Client: The target is the methanogenic corrinoid protein MtbC1: MTKEKMLKEIAENLVEMEPENVVKLCNEALNLGILPEEIIDNGLIAGMDEVGKLYEEEEYFVPEVLICADALYAGLDVVKPHITTEDATKPIKVVIGVVQGDTHDIGKIL

The starting minibinder is: SISEYYELVLEVDITLVDDKGLRIDVRARAYRSKKTGIIRGIIRLRSNKGDVMIRRLEAKTVRYIEFQVITYIMVFHKLVSN

Backbone model:
Amino acid sequence: MTKEKMLKEIAENLVEMEPENVVKLCNEALNLGILPEEIIDNGLIAGMDEVGKLYEEEEYFVPEVLICADALYAGLDVVKPHITTEDATKPIKVVIGVVQGDTHDIGKIL
Amino acid sequence: SISEYYELVLEVDITLVDDKGLRIDVRARAYRSKKTGIIRGIIRLRSNKGDVMIRRLEAKTVRYIEFQVITYIMVFHKLVSN
């Protein structure tokens, strides 16, 4: 199974609210040598992006989103021990100041 | 000026604190291209333990960008928690 196919299956199973399958697929991806960052960004987070689309389209509602978030957390539990601390060397310095936005309530949700 | 081509549509500067004393600074900026309508941005998350995550944001709507920001906060918090 190719890397792209494995990552797609992780995303699809996250969207389908299958946390046990997400765990299984994350373990398989690690065993195939797929980097933890790729599993997170291109599998788990890619799946959550699709969940966000379904939520905006009113195909998914809060209950579905929460189960998908549980699948995200389950996958992250698998991947987290495999993250190396030595790869924190590429910060992106993008500073664009200013103003506007009505996003101060995001912190209260957590 | 940059405002002729881009509109700032998201600006986040917050600090989140969990019940264990972990502090996460979140800074995000996203701009809509007036030409294409595509929103692009950057999110930076930093913990009081020195962890950093920087990622690109890209979506067609502000609601998608907000969902992405929340997703990155959840991911970062989970990864840096004990």
């Amino acid at each position: 199974m190719t890397k792209e196919k494995m990552l797609k299956e992780i995303a699809e199973n996250l969207v389908e609210m299958e946390p046990e399958n997400v765990v299984k697929l994350c373990n398989e991806a690690l065993n195939l040598g797929i980097l933890p960052e790729e599993i997170i960004d291109n599998g788990l987070i890619a799946g959550m992006d699709e969940v966000g689309k379904l939520y905006e389209e009113e195909e998914y509602f809060v209950p579905e989103v929460l189960i998908c978030a549980d699948a995200l957390y389950a996958g992250l539990d698998v991947v987290k021990p495999h993250i190396t601390t030595e790869d924190a060397t590429k910060p992106i310095k993008v500073v664009i100041g200013v103003v506007q936005g009505d996003t101060h309530d995001i912190g209260k949700i957590l | 000026s940059i405002s002729e081509y881009y509109e700032l549509v998201l600006e986040v500067d917050i600090t989140l604190v969990d019940d264990k004393g972990l502090r996460i600074d979140v800074r995000a900026r996203a701009y809509r291209s007036k030409k294409t309508g595509i929103i692009r941005g950057i999110i930076r998350l930093r913990s009081n333990k020195g962890d950093v995550m920087i990622r690109r944001l890209e979506a067609k709507t502000v609601r998608y960008i907000e969902f992405q920001v929340i997703t990155y906060i959840m991911v970062f918090h989970k990864l840096v928690s004990n």

Consultant: All structures and binding effects here are computed predictions, not measurements.

Client: Do the binder substitutions Ile70 to Leu and Ile73 to Pro reduce its hold on the target?

Consultant: Yes, the predicted hold is reduced. Neither isoleucine, both in the binder's helix, steadily touches the target, and the variant has no reliable docked position. Proline lacks the backbone hydrogen-bond donor a helix needs, so distortion is plausible, though the leucine may contribute.

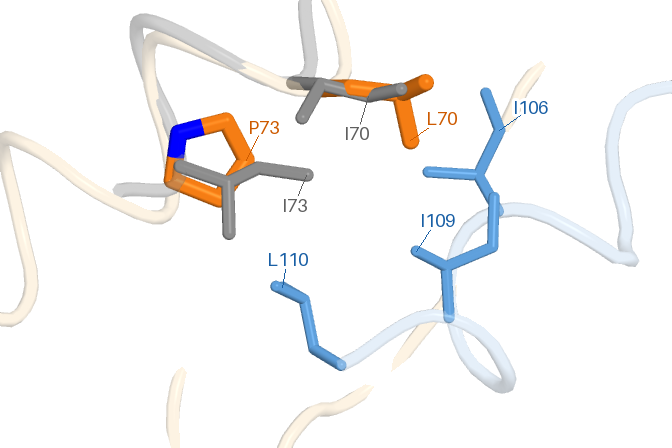
Ile70 to Leu and Ile73 to Pro, overlaid on the earlier pose with target Ile106, Ile109 and Leu110; old side chains are gray, new ones orange and target residues blue. The close-ups each come from a single predicted structure, whose polar contacts are dashed; the text follows the consensus of the predictions, so the two can differ.

Client: How would binding shift with Glu11 to Arg and Lys78 to Phe?

Consultant: It would probably strengthen. On the helix, Lys78 lies against target Leu76 and forms a salt bridge with Asp77. Phe78 gives up that bridge but spreads across target Tyr73, Leu76, Asp77 and Lys80, keeping the backbone hydrogen bond to Lys80. Meanwhile, position 11 in the first strand loses target Val98, and binder Leu79 loses target Ile83. Broader aromatic packing may explain the gain, though the substitutions aren't separated. This variant becomes the current lead.

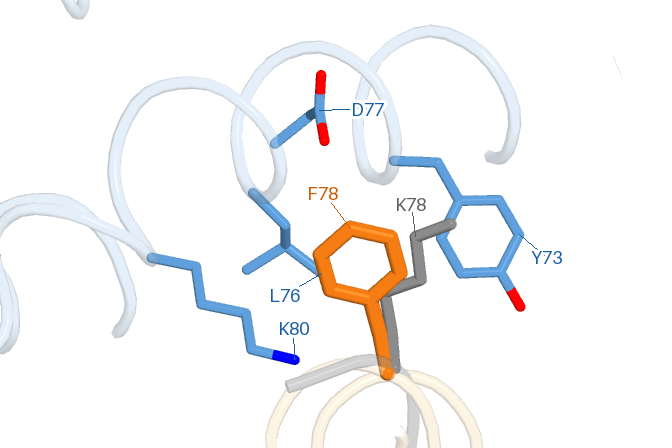
Lys78 to Phe, with target Tyr73, Leu76, Asp77 and Lys80.

Client: Does Arg55 to Phe cost us anything in binding?

Consultant: Yes, a great deal of predicted binding is lost. Arg55, in the binder's fourth strand, pairs with target Asp41 and rests against Ile92. With phenylalanine, no dependable pose emerges. An uncharged ring cannot replace the salt bridge, which suggests that this charge pair helps anchor the binder.

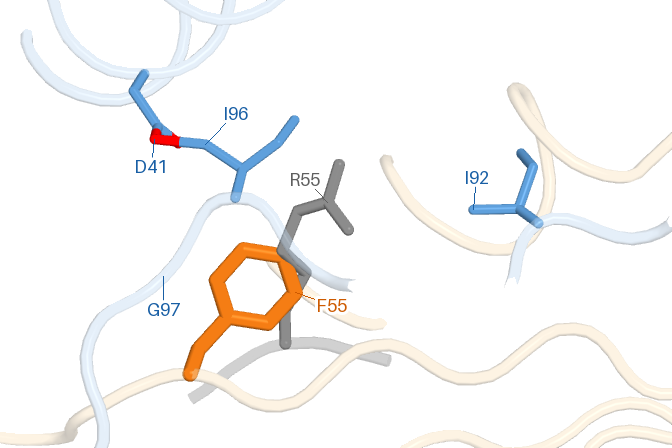
Arg55 to Phe, with target Asp41, Ile92, Ile96 and Gly97.

Client: Will the target be bound less tightly after Tyr72 to Leu and Phe78 to Leu?

Consultant: Yes, less tightly, by prediction. On the helix, Tyr72 sits against target Ile45, whereas Leu72 only grazes Ile45 and Ile96. Leu78 keeps target Leu76 and the backbone bond to Lys80 but loses the ring's wider packing. The binder shifts, its Asp51 and Val52 forming hydrogen bonds with target Ile92 while Arg55 parts from Asp41. The new bonds apparently don't repay those losses.

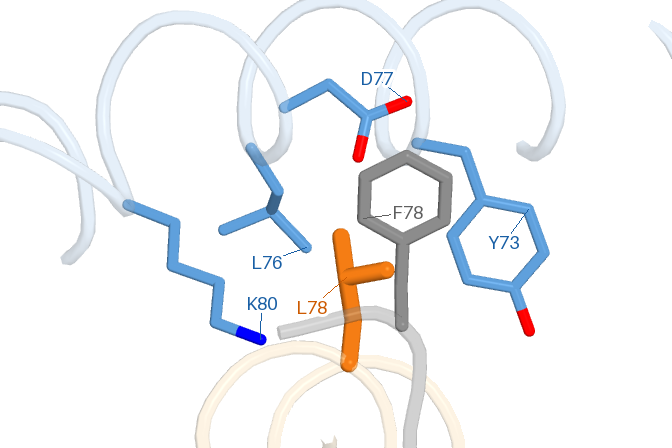
Phe78 to Leu, with target Tyr73, Leu76, Asp77 and Lys80.

Client: Do Phe67 to Ile and Phe78 to His make this a better binder?

Consultant: No, a far worse one in the predictions, with no credible pose. Phe67, on the helix, covers a largely nonpolar patch of target Met48, Val51, Gly52, Tyr55 and Val65. Branched isoleucine probably cannot match that flat ring, and histidine is smaller and more polar than Phe78. Either could be responsible.

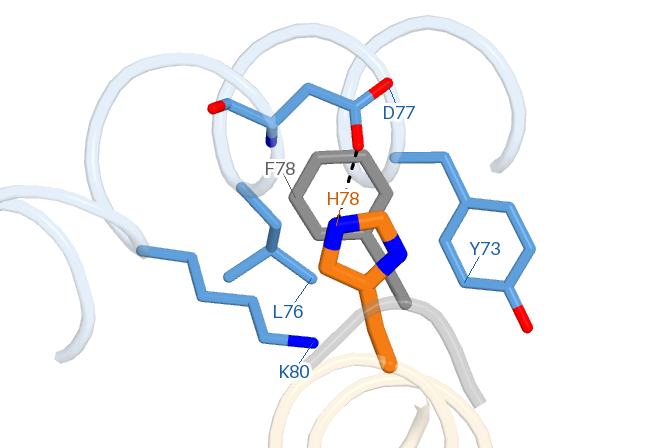
Phe78 to His, with target Tyr73, Leu76, Asp77 and Lys80.

Client: Do Arg63 to Asn and Met74 to Thr loosen the binder's grip?

Consultant: Yes, the modelled grip is looser. The pose shifts, but these helix positions keep their partners, 63 against target Glu56 and 74 against target Tyr73, so the contacts don't explain it. Both replacements are shorter and less favorable in helices, and asparagine removes a positive charge beside a glutamate, any of which might matter.

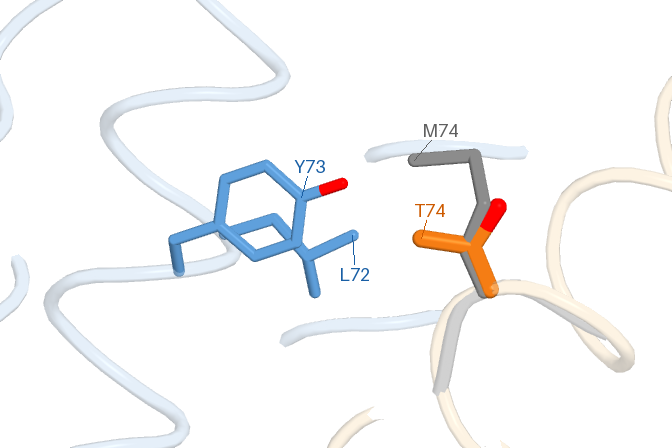
Met74 to Thr, with the old binder overlaid on the new pose beside target Leu72 and Tyr73.

Client: What happens to binding with Ile2 to Glu and Tyr6 to Trp?

Consultant: It is predicted to strengthen. Neither position, in the opening loop and first strand, has a lasting target contact before or after. The pose moves and binder Gln68 actually loses a hydrogen bond to target Asp49, so the contacts leave the gain unexplained. Both substitutions join the current lead.

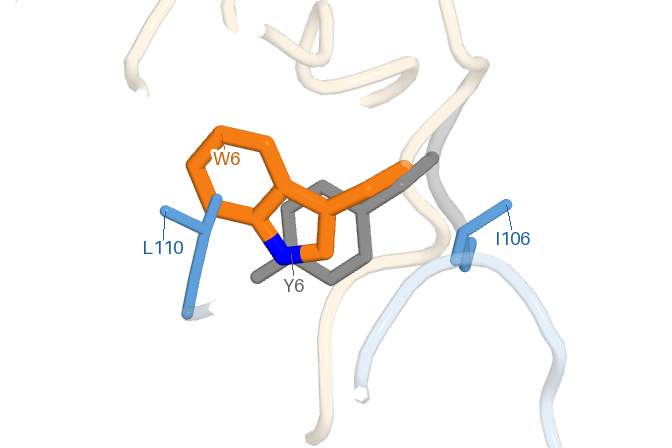
Tyr6 to Trp, with the old binder overlaid on the new pose beside target Ile106 and Leu110.

Client: Is there a binding cost to Phe78 to Tyr?

Consultant: Yes, predicted binding is lost. Tyrosine keeps the ring's contacts with target Tyr73, Leu76, Asp77 and Lys80, and even adds a hydrogen bond to Asp77 as the pose shifts. A hydroxyl must shed water to enter an interface, and perhaps that bond doesn't cover the cost.

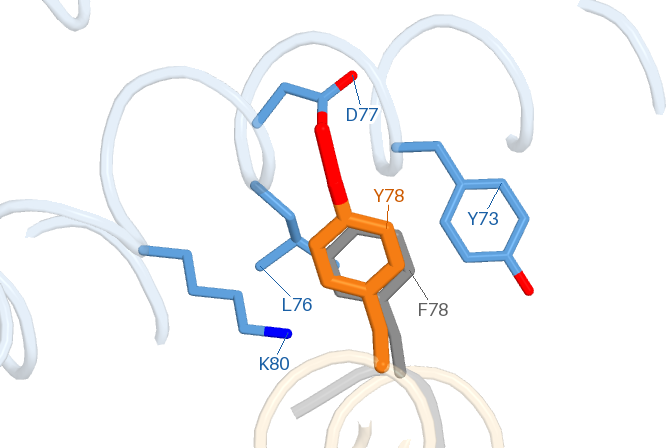
Phe78 to Tyr, with target Tyr73, Leu76, Asp77 and Lys80.

Client: Is the target held less tightly after Phe67 to Tyr and Phe78 to Met?

Consultant: Yes, far less tightly, the model predicts, and no convincing pose remains. Tyr67 would bring a hydroxyl to the greasy patch around target Met48 and Val65, while Met78 removes the ring beside target Tyr73. Both variants that alter Phe67 fare very badly, hinting at a strict fit there, but both also alter Phe78.

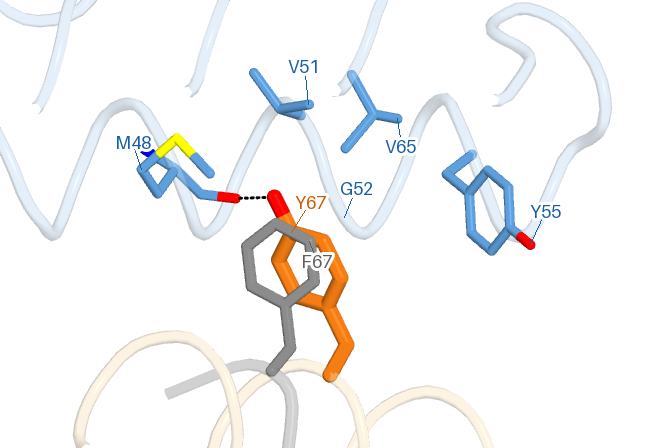
Phe67 to Tyr, with target Met48, Val51, Gly52, Tyr55 and Val65.

Client: Do Ile42 to Val and Tyr72 to Gln improve the binder?

Consultant: No, it is predicted to be worse. As the pose shifts, position 42 in the third strand trades target Ile109 for Val94, and Gln72 merely brushes target Ile45. Like leucine earlier, glutamine seems to cover Ile45 less well than tyrosine, though neither is tested alone.

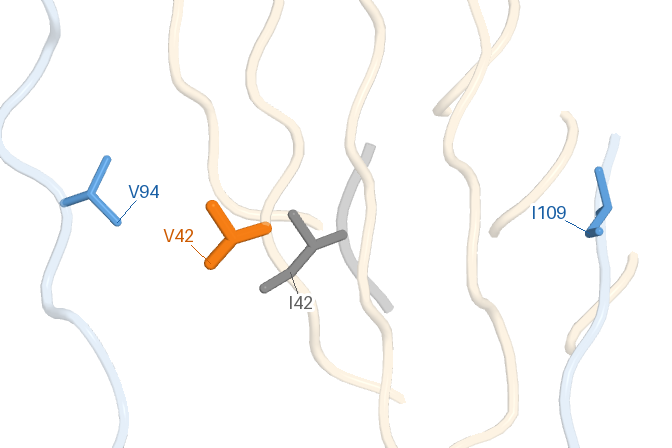
Ile42 to Val, with target Val94 and Ile109.

Client: Does Tyr64 to His weaken the hold on the target?

Consultant: No, the predicted hold becomes much firmer. On the helix, Tyr64 lies against target Asp49, Gly52 and Lys53 and hydrogen-bonds to the Asp49 backbone. His64 keeps that bond and the packing on Gly52 and Lys53, and adds a bond to the Asp49 side chain. The pose adjusts, and binder Gln68 regains its own bond to Asp49. The smaller ring, with its polar nitrogens, seems better matched to this acidic spot. This variant is now the current lead.

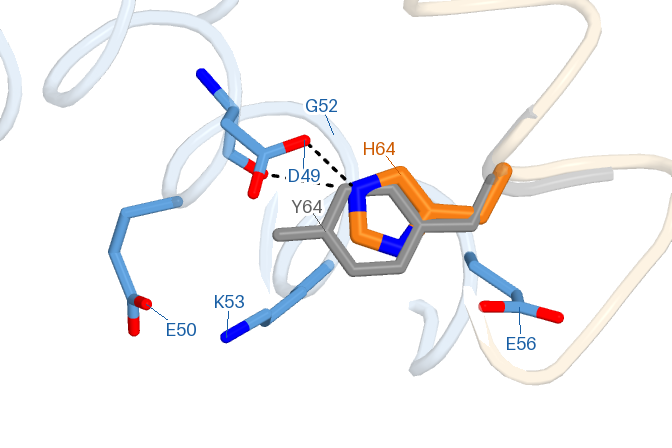
Tyr64 to His, with target Asp49, Glu50, Gly52, Lys53 and Glu56.

Client: How would binding respond to Thr71 to Ile and Phe78 to Trp?

Consultant: It would likely weaken. Ile71 meets target Ile45 and Met48, just as threonine does from that helix position. Trp78 adds a hydrogen bond to target Asp77 but no longer packs against Lys80. In the shifted pose, binder Arg55 gains a salt bridge with target Glu37, while Phe67 loses target Tyr55. Extra bulk at either position may unseat the helix.

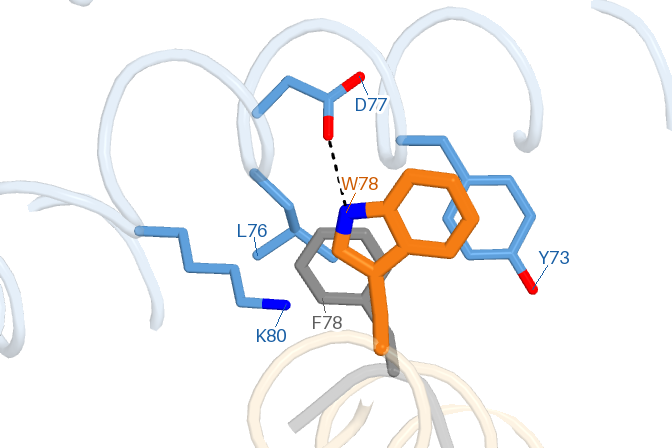
Phe78 to Trp, with target Tyr73, Leu76, Asp77 and Lys80.

Client: Do Val17 to Thr and Arg46 to Leu cost any binding?

Consultant: No cost is predicted; binding holds despite a shift in pose. These positions, in the first and third strands, make no regular contact with the target in either form, which probably explains the tolerance. The current lead stays.

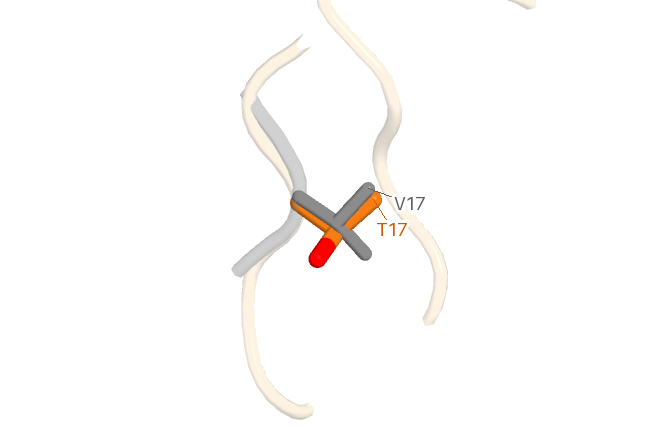
Val17 to Thr, with no target residue near enough to draw.

Client: Will binding be less tight after Arg63 to Lys?

Consultant: No, about equally tight in the model. Arg63 only skims target Glu56, and lysine settles more fully against it. Both are long and positively charged, so they plausibly do the same job.

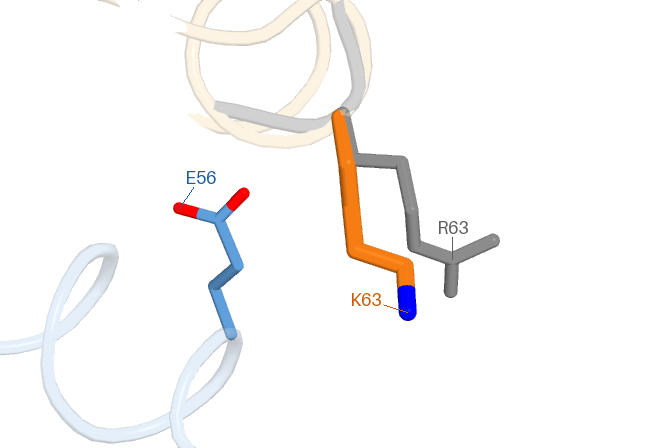
Arg63 to Lys, with the old binder overlaid on the new pose beside target Glu56.

Client: Does Asn48 to Lys together with Arg63 to Lys make a better binder?

Consultant: No, it is predicted to be much the same. Binder position 48 is in a loop and doesn't engage the target either way, so its new charge has no evident partner. Lys63 here only grazes target Glu56.

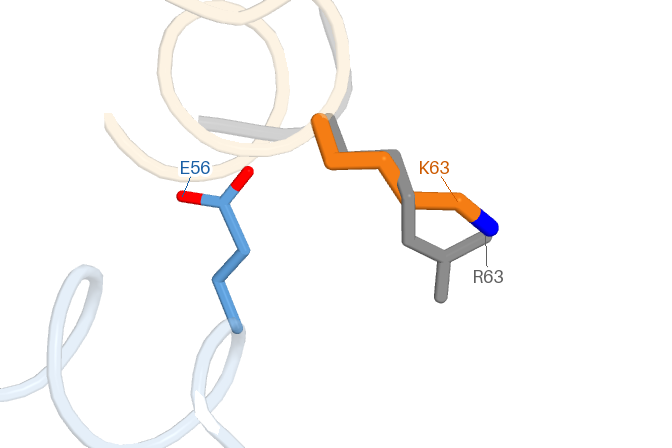
Arg63 to Lys, with target Glu56.

Client: Is the hold reduced by pairing Arg46 to Leu with Arg63 to Lys?

Consultant: No, the computed hold is essentially unaffected. Leu46 finds no target surface to cover, and Lys63 keeps arginine's faint touch on target Glu56.

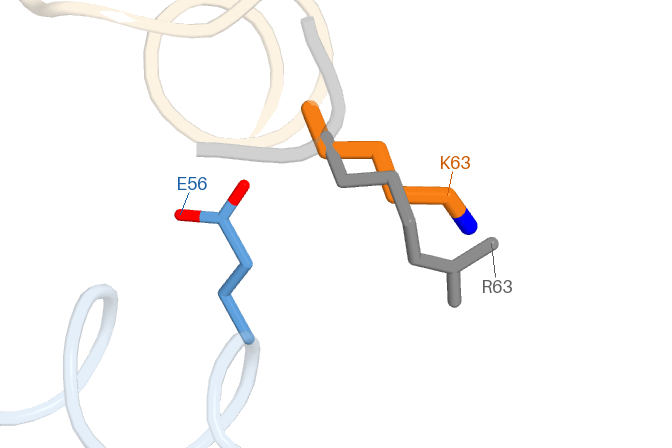
Arg63 to Lys, with target Glu56.

Client: How would binding move with Val17 to Thr plus Arg63 to Lys?

Consultant: It would probably stay about level. Thr17's hydroxyl finds no steady partner on the target, and position 63 remains on the fringe, beside target Glu56.

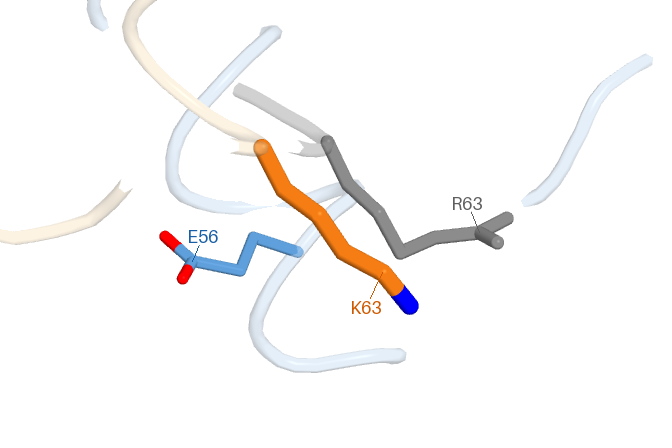
Arg63 to Lys, with target Glu56.

Client: Does Arg46 to Leu alone cost us anything?

Consultant: No, predicted binding holds. Neither side chain settles on the target, so the charge at this position appears dispensable, and a nonpolar replacement earns nothing.

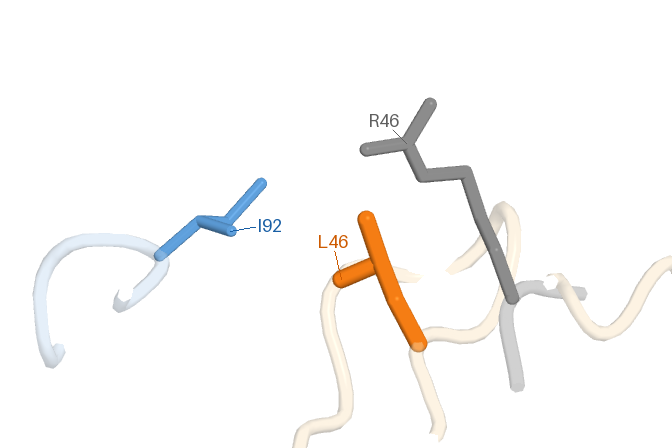
Arg46 to Leu, with target Ile92.

Client: Will the target be bound less tightly after Tyr31 to Ala and Val52 to Phe?

Consultant: Yes, less tightly, according to the prediction. Neither original residue, in the second and fourth strands, has a steady target contact. Ala31 has none either, Phe52 just reaches target Ile92, and binder Arg55 gains a salt bridge with target Glu37. These contacts don't account for the loss; such large changes in size may disturb the binder's own packing.

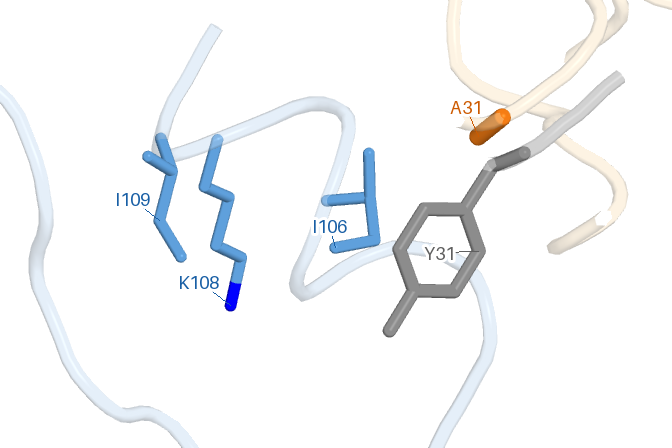
Tyr31 to Ala, with target Ile106, Lys108 and Ile109.

Client: Which design comes out best overall?

Consultant: The current lead, carrying Ile2 to Glu, Tyr6 to Trp, Glu11 to Arg, Tyr64 to His and Lys78 to Phe. It is predicted to bind far better than the start, with a confidently modelled interface.

Its sequence is: SESEYWELVLRVDITLVDDKGLRIDVRARAYRSKKTGIIRGIIRLRSNKGDVMIRRLEAKTVRHIEFQVITYIMVFHFLVSN

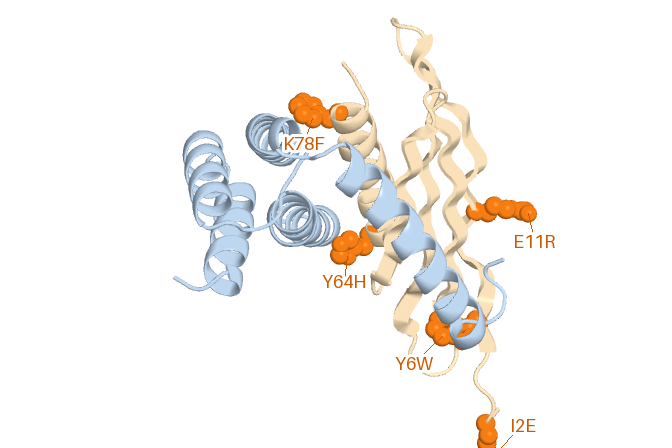
The final complex, with the target pale blue, the binder pale orange and side chains that differ from the start as orange spheres.

Client: So what does this target want from a binder?

Consultant: The predictions favor a helix with a largely nonpolar face laid along the target's helices. Binder Phe67 covers the patch around target Met48 and Val65, and Phe78 spans target Tyr73 to Lys80. Between them, binder Thr71, Tyr72 and Val75 gather on target Ile45, and Met74 meets target Tyr73. Just beyond, binder Leu79 reaches target Ile40 and Lys80.

Around that face, they favor polar partners for the target's acidic residues: Arg55 for Asp41, His64 and Gln68 for Asp49, and Thr61 for Glu56. Position 63 accepts arginine or lysine, and the substitutions at 17, 46 and 48 make little difference.

They disfavor replacing the charge at 55 with a nonpolar ring, or adding a hydroxyl to the ring at 78. Less certainly, because these come paired with other substitutions, they disfavor proline in the helix, losing the ring at 72, replacing Phe67, and putting leucine, histidine, methionine or tryptophan at 78. An extra hydrogen bond or salt bridge is not enough by itself; the predictions favor one that comes with well-matched packing.